Target: carboxypeptidase regulatory-like domain-containing protein from Xanthomonadales (possibly one domain of it)

Target sequence: MLHRRRLATLLLCSVLGAGSAHAQSSTLIGTTSDASTHEPLAGVRMTARGANGGTPTTVATDSSGNYRLTDLAPGTYTLQWDKPGYFTFVRADVQVRPNRTLRVNTELLPMAQSD

Starting nanobody, numbered sequentially along its chain: EVQLVESGGGLVQAGGFLRLSCELRGSTLSSGFTAWFRQAPGKEREFVAGMGSGSYYTEFVKGRFTISRDNAKSTVYLQMSSLKPEDTAIYFCARSPSSAVGFGPSSFDYWGRGTQVTVSS

In silico complex, binder last:
């Protein structure tokens, strides 16, 4: 009565690289327009600052007033829009979810022509 | 019915900090636009910062002032840092029940009495 136990070596196939952080594709898009004329605004600089630090990311609107900011880490952001001759606009507490596209459309007010 | 009560003004040295408060009474913050204006002696009242769905800032306060709110207290704040003598003025809270339509004084229906901010050199 001699039965040798077969050692079943469980080969753990660690394919852990398939879900890497570089697959994070959270995206922020939108349009920016003049609040009084509703015309699209080119050359508006939009800056995204994460609540947990890191270098702020900046993009600019195109000739149709569109901007696109890719490869954002999920988290809470403060967004800022700047254009010469316009009041700076800020959105705090913007939630960016993993692997989602968030649209934020804004209107900028020209600095006072009236007093 | 609707009342705005400013507080938090005072005398501070250049480079100092102040937080102004504007308490809204008789309404809620959720559906309107609340702004801070200032008026220095001999000058017109000028927009500083405002808050509705987002925040607007005039260029001369760039990065030094932050507007915020606490809806539970019906209060809007202006956090002022790196204060300069040029910031000396009476600061007024103003409110429009609708979304912002413009940042001139005539665009606002309700005004507080103002709070004095004096920045010494």
């Amino acid at each position: 009565m001699l039965h040798r136990r077969r050692l079943a070596t469980l080969l753990l196939c660690s394919v852990l690289g398939a879900g890497s952080a570089h697959a994070q594709s959270s995206t922020l898009i939108g349009t920016t327009s003049d609040a009084s004329t509703h015309e699209p605004l080119a050359g508006v600089r939009m800056t995204a600052r994460g609540a947990n630090g890191g270098t702020p990311t900046t993009v600019a609107t195109d000739s149709s007033g569109n901007y696109r900011l890719t490869d954002l880490a999920p988290g809470t952001y403060t967004l800022q829009w700047d254009k010469p001759g316009y009041f700076t606009f800020v959105r705090a507490d913007v939630q960016v979810r993993p692997n989602r596209t968030l649209r934020v459309n804004t209107e900028l007010l020209p600095m006072a022509q009236s007093d | 019915e609707v009342q705005l009560v400013e507080s938090g003004g005072g005398l501070v040295q250049a480079g100092g900090f102040l937080r102004l408060s504007c308490e809204l009474r008789g309404s809620t913050l959720s559906s309107g636009f609340t702004a801070w204006f200032r008026q220095a002696p001999g000058k017109e009242r000028e927009f500083v910062a405002g808050m509705g769905s987002g925040s607007y800032y005039t260029e001369f306060v760039k990065g030094r002032f932050t507007i915020s709110r606490d809806n539970a207290k019906s209060t809007v704040y202006l956090q002022m840092s790196s204060l300069k003598p040029e910031d000396t003025a009476i600061y007024f809270c103003a409110r429009s029940p609708s979304s912002a339509v413009g940042f001139g004084p005539s665009s606002f229906d309700y005004w507080g009495r103002g709070t004095q901010v004096t920045v010494s050199s």

Every structure and every effect on binding described here comes from computational prediction, not from measurement.

## Design 1

Q: The binder's CDR2 gets S to E at position 55 and Y to T at position 57. S55 and Y57 form backbone hydrogen bonds with target V90 and T88, respectively, and the Y57 ring rests on V90. Does this design bind more or less avidly than its parent, the starting nanobody?

A: Far less avidly, by prediction, with no reliable placement on the target. Either substitution could disturb the pairing of backbones, and their effects cannot be separated here.

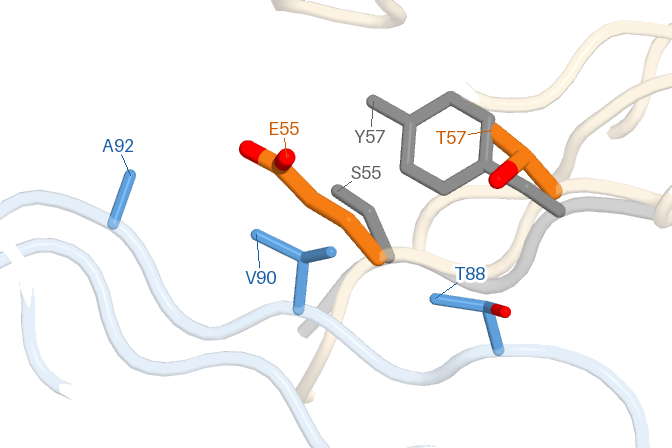
S to E at position 55 and Y to T at position 57 are overlaid on the parent's pose, with old side chains gray, new ones orange and target T88, V90 and A92 blue. Each close-up shows one of several predicted models, with close polar atoms joined by dashes; a bond that most other predictions lack is treated as absent in the text.

## Design 2

Q: In the binder's CDR3, G102 has no consistent target contact. What does G to Y at position 102 do to complex formation?

A: Complex formation is predicted to be favored, and this design becomes the parent. The pose shifts and the tyrosine lies against target Q113. Added contact surface or a less flexible loop may account for the gain.

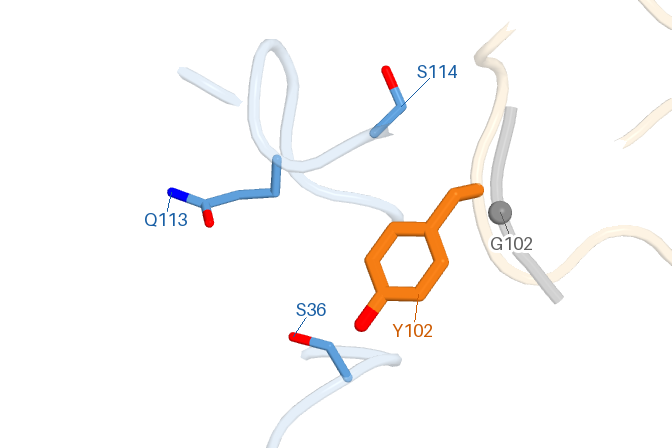
G to Y at position 102, with target S36, Q113 and S114.

## Design 3

Q: Binder S107, in CDR3, also lacks a stable contact. Is binding preserved, improved or reduced following S to L at position 107?

A: Predicted binding is sharply reduced, and no convincing complex emerges. No lost contact explains this, though leucine might alter how the loop folds.

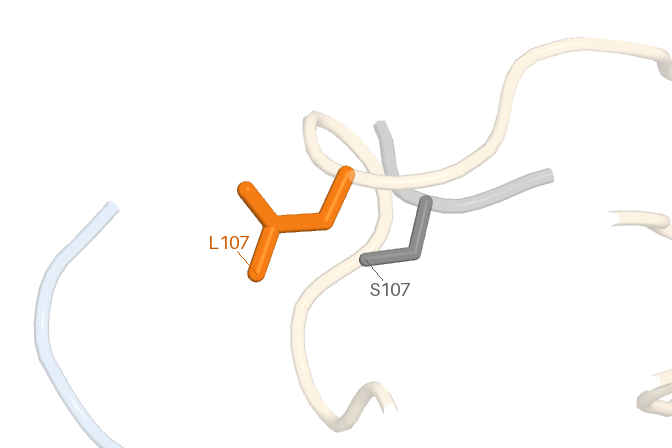
S to L at position 107, with no target residue near enough to draw.

## Design 4

Q: Binder Y102 lies against target Q113. Is Y to D at position 102 an improvement over the parent?

A: No, it is predicted to be on par, and tyrosine stays. The aspartate touches target S114 and hydrogen-bonds to it, but sits near the like charge of target D115. These effects may offset each other. An aromatic ring seems unnecessary here.

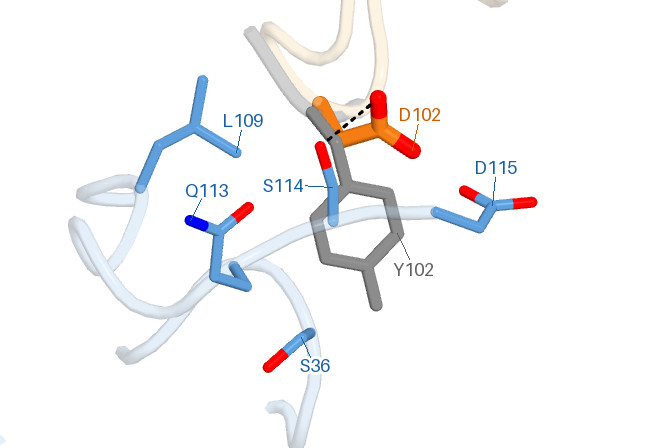
Y to D at position 102, with target Q113, S114 and D115.

## Design 5

Q: Binder Y57 pairs with the backbone of target T88 and covers V90. Would Y to L at position 57 be a step backward?

A: Yes, predicted binding worsens greatly, leaving no dependable pose. Leucine is hydrophobic and offers the same backbone groups, so the broad tyrosine side chain probably supplies something more.

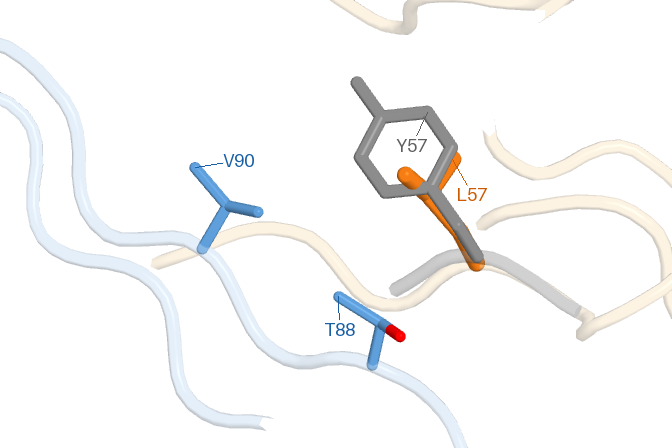
Y to L at position 57, with target T88 and V90.

## Design 6

Q: Binder G54, in CDR2, grazes target F89, V90 and R91, while S106, in CDR3, hydrogen-bonds to target D115. How would the binder fare with G to F at position 54 and S to F at position 106?

A: Far worse than the parent in the prediction, which cannot settle on a complex. A ring at 54 may crowd the target strand, and phenylalanine cannot make serine's side-chain hydrogen bond. Either could be responsible.

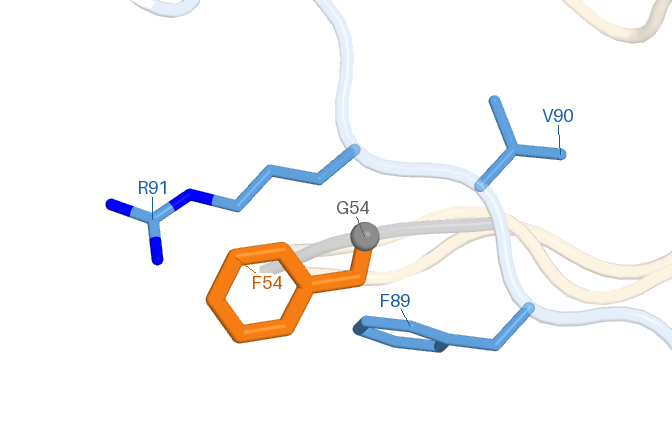
G to F at position 54, with target F89, V90 and R91.

## Design 7

Q: With G to L at position 54 alone, at that same light contact with target F89 to R91, does the binder hold on more or less avidly?

A: Much less avidly, as modelled, and its placement is uncertain. There may be no room for a large side chain, or the loop may need a backbone shape that glycine adopts most easily.

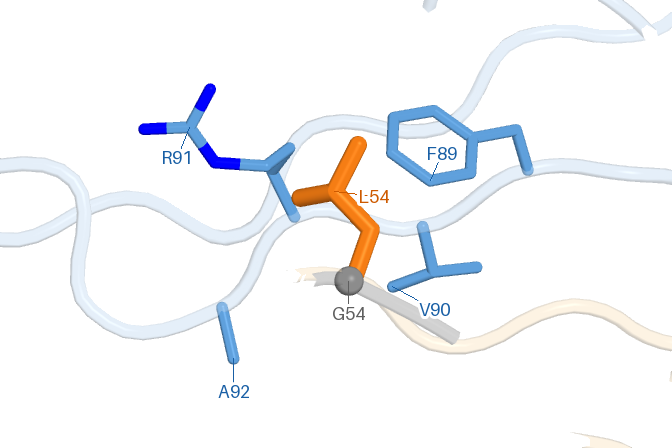
G to L at position 54, overlaid on the parent's pose beside target F89, V90 and R91.

## Design 8

Q: Binder S55 pairs with the backbone of target V90, and F103, in CDR3, leans on target F87 and L109. How do S to K at position 55 and F to Y at position 103 affect complex formation?

A: It is predicted to be strongly disfavored, with no trustworthy pose. One substitution brings a long, charged side chain to the paired strand, and the other brings a hydroxyl to a hydrophobic patch. This design cannot tell their effects apart.

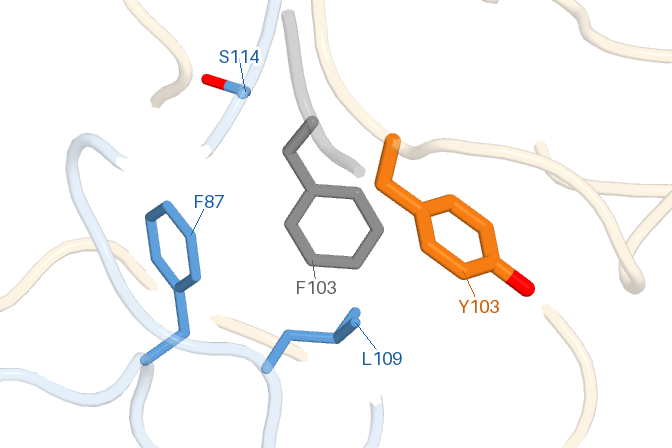
F to Y at position 103, overlaid on the parent's pose beside target F87, L109 and S114.

## Design 9

Q: In CDR3, binder A100 brushes target L109, and S106 hydrogen-bonds to target D115. Is binding preserved, improved or reduced after A to G at position 100 and S to A at position 106?

A: Reduced, according to the prediction. Neither new residue holds a contact, although binder V101 now meets target A35. The missing hydroxyl, a looser loop or both could be the cause.

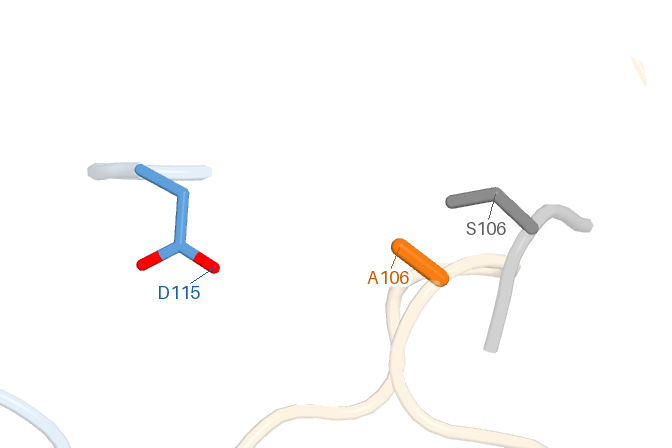
S to A at position 106, with target D115.

## Design 10

Q: Is S to N at position 106 alone, replacing the binder's hydrogen-bond partner for target D115, an improvement?

A: No, predicted binding is about level, and the parent stays. Asparagine only skims D115, and binder Y102 loses its contact with target Q113. Neither interaction therefore seems essential.

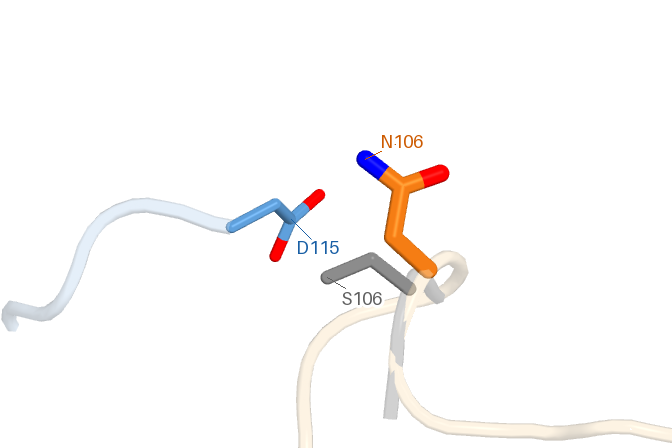
S to N at position 106, with target D115.

## Design 11

Q: Binder G54 lightly touches target F89 to R91, and F103 sits against target F87 and L109. Would G to Y at position 54 with F to I at position 103 be a step backward?

A: Yes, a large one in the prediction, which yields no credible complex. Tyrosine fits the pattern of poorly tolerated bulk at 54, so little can be concluded about isoleucine at 103.

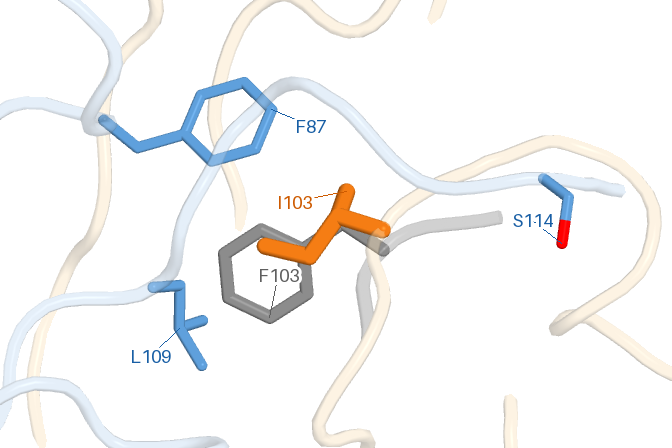
F to I at position 103, with target F87, L109 and S114.

## Design 12

Q: How would the binder fare with only S to K at position 55, where its backbone bonds to target V90?

A: It is predicted to fare far worse than the parent, with no settled pose. Lysine thus suffices to produce the kind of loss seen in design 8. Its length or charge may interfere with the close approach of the two backbones.

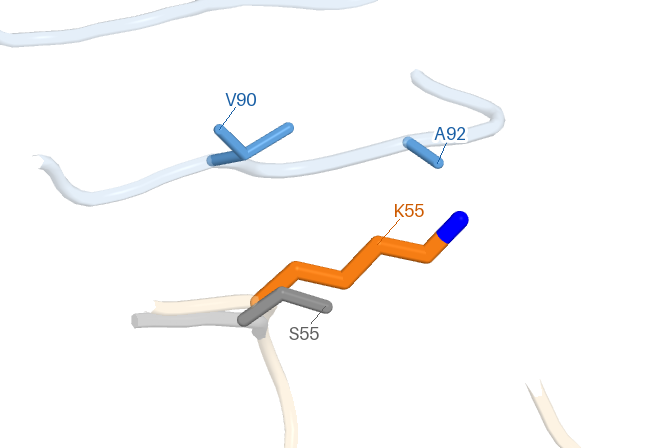
S to K at position 55, overlaid on the parent's pose beside target V90 and A92.

## Design 13

Q: Binder G104, in CDR3, makes only glancing contact with target D115. Does G to Q at position 104 make binding more or less avid?

A: Far less avid, by prediction, and the binder finds no clear position. So faint a contact hardly explains the loss. Glutamine may fit poorly in this version of the loop.

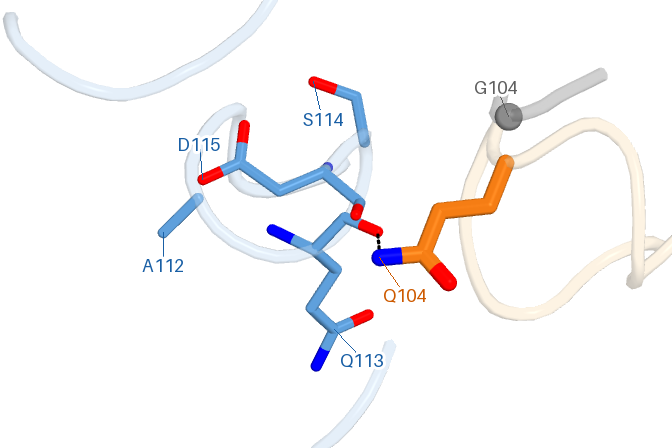
G to Q at position 104, with target A112, Q113, S114 and D115.

## Design 14

Q: Binder F103 nestles against target F87 and L109. What is the outcome of F to S at position 103 for complex formation?

A: It is predicted to be favored, making this design the new parent. Serine still touches F87 but no longer reaches L109. The contacts alone do not explain the gain, but a smaller residue may let the loop settle more comfortably.

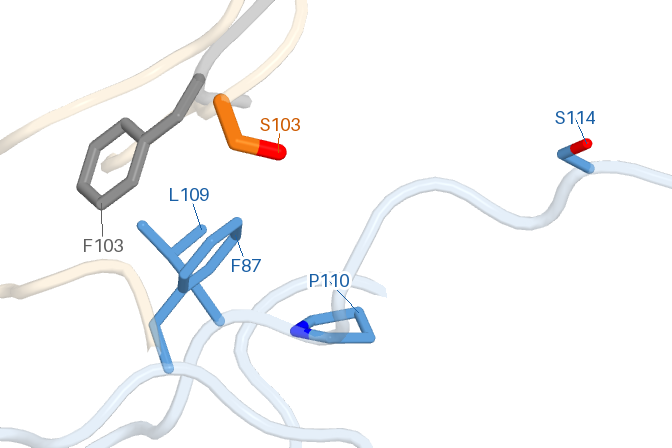
F to S at position 103, with target F87, L109 and P110.

## Design 15

Q: Binder S55 still pairs with the backbone of target V90. Is binding preserved, improved or reduced following S to V at position 55?

A: Predicted binding is reduced. Valine keeps the backbone hydrogen bond and adds contact with V90, so no lost interaction accounts for this. Taken with lysine, it suggests that the position prefers a small, neutral, polar residue.

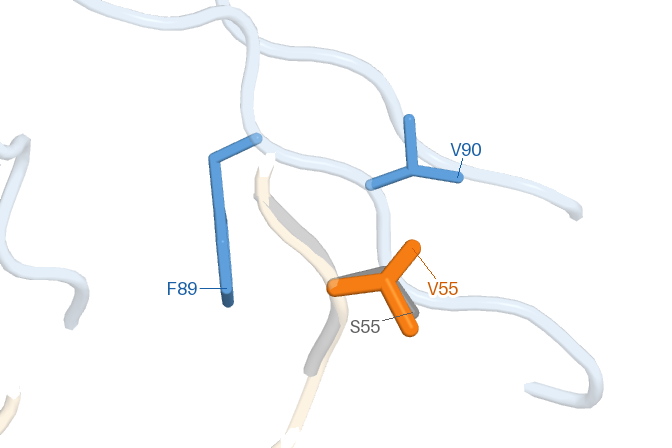
S to V at position 55, with target F89 and V90.

## Design 16

Q: In CDR2, binder Y57 engages target T88 and V90, and T58 touches target F87. Is Y to Q at position 57 with T to Y at position 58 an improvement?

A: No, it is a large predicted step backward, without a reliable pose. Losing the ring at 57 is a plausible cause, as with leucine, but added bulk at 58 could contribute.

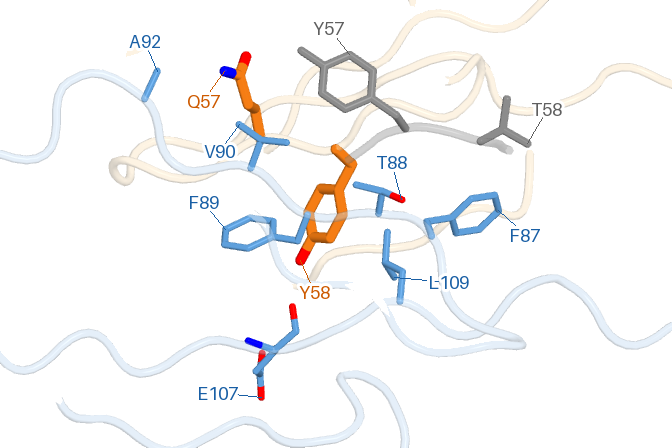
Y to Q at position 57 and T to Y at position 58, overlaid on the parent's pose beside target F87, T88 and V90.

## Design 17

Q: Binder T58 touches target F87, while G104 has no persistent contact in the current parent. Would T to S at position 58 with G to N at position 104 be a step backward?

A: No, it is a predicted step forward, and both are carried into the new parent. S58 keeps the F87 contact and N104 gains none, so contacts explain little and neither substitution can be credited alone. Glycine is evidently not required at 104 in this loop, despite the earlier result with glutamine.

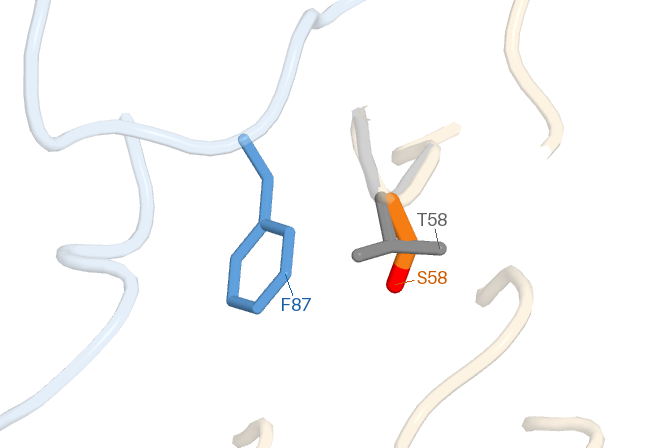
T to S at position 58, with target F87.

## Design 18

Q: Binder S103 touches target F87. How would the binder fare with S to Y at position 103?

A: Far worse than the parent, as computed. Tyrosine reaches both F87 and target L109, as phenylalanine did, but binder Y56 loses contact with target L108. A large ring here may push CDR2 out of its preferred fit.

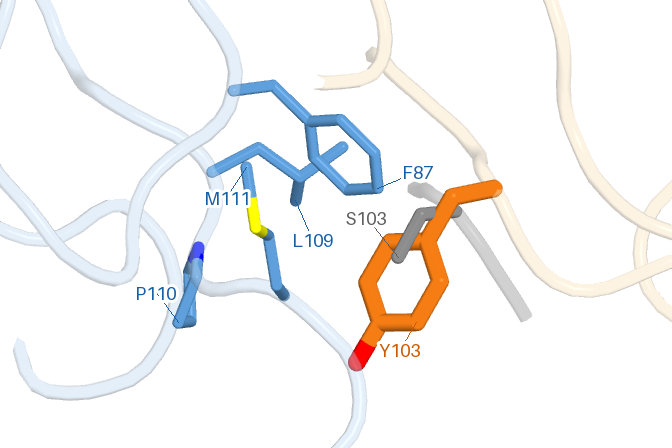
S to Y at position 103, with target F87, L109, P110 and M111.

## Design 19

Q: Binder V101, in CDR3, rests against target L109. Does V to W at position 101 give more or less avid binding?

A: Less avid binding is predicted, and valine stays. The pose shifts and tryptophan makes no lasting contact, probably because it is too large for valine's place.

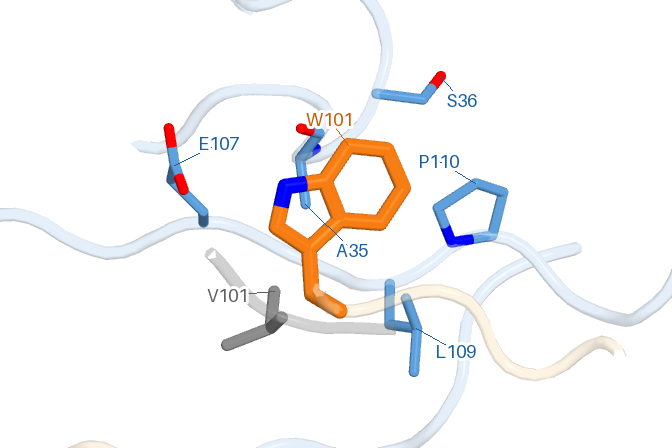
V to W at position 101, with target A35, E107, L109 and P110.

## What the predictions favor

The best overall is design 17, which carries T to S at position 58, G to Y at position 102, F to S at position 103 and G to N at position 104. It is predicted to bind far better than the starting nanobody, with moderate confidence in the modelled interface.

Final sequence: EVQLVESGGGLVQAGGFLRLSCELRGSTLSSGFTAWFRQAPGKEREFVAGMGSGSYYSEFVKGRFTISRDNAKSTVYLQMSSLKPEDTAIYFCARSPSSAVYSNPSSFDYWGRGTQVTVSS

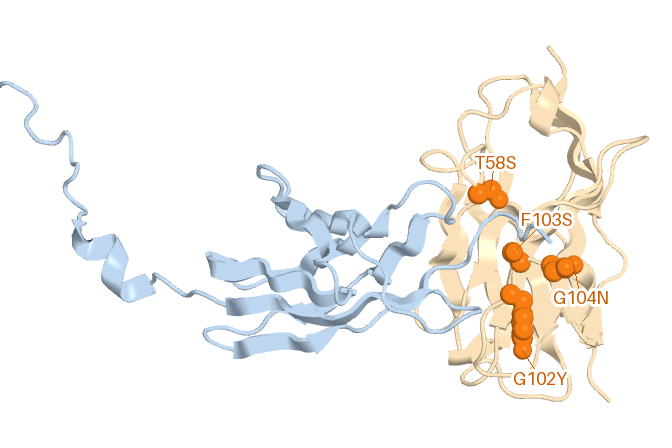
The final complex, with the target pale blue, the binder pale orange and side chains that differ from the start as orange spheres.

The predictions favor a CDR2 that runs along the target's T88 to R91 strand. Binder S55 and Y57 pair with the backbones of V90 and T88, and S53 adds a hydrogen bond to R91. Binder Y56, never varied, lies against target F89, L108 and L109 and hydrogen-bonds to the backbone of E107. Around target F87 sit the binder's framework F47, S58 and S103, while binder V101 covers target L109.

On the binder, the favored side chains are glycine at 54, serine at 55, tyrosine at 57, a small hydroxyl-bearing residue at 58, a compact hydrophobic one at 101 and serine at 103. Positions 102 and 106 are more forgiving, accepting aspartate and asparagine, respectively.

The predictions argue against bulk at 54, lysine or valine at 55, removing the ring at 57, tryptophan at 101 and aromatic rings at 103. Glutamine at 104 and leucine at 107 also fare badly despite little or no contact at those positions, which suggests that loop shape matters as well as the surface touched.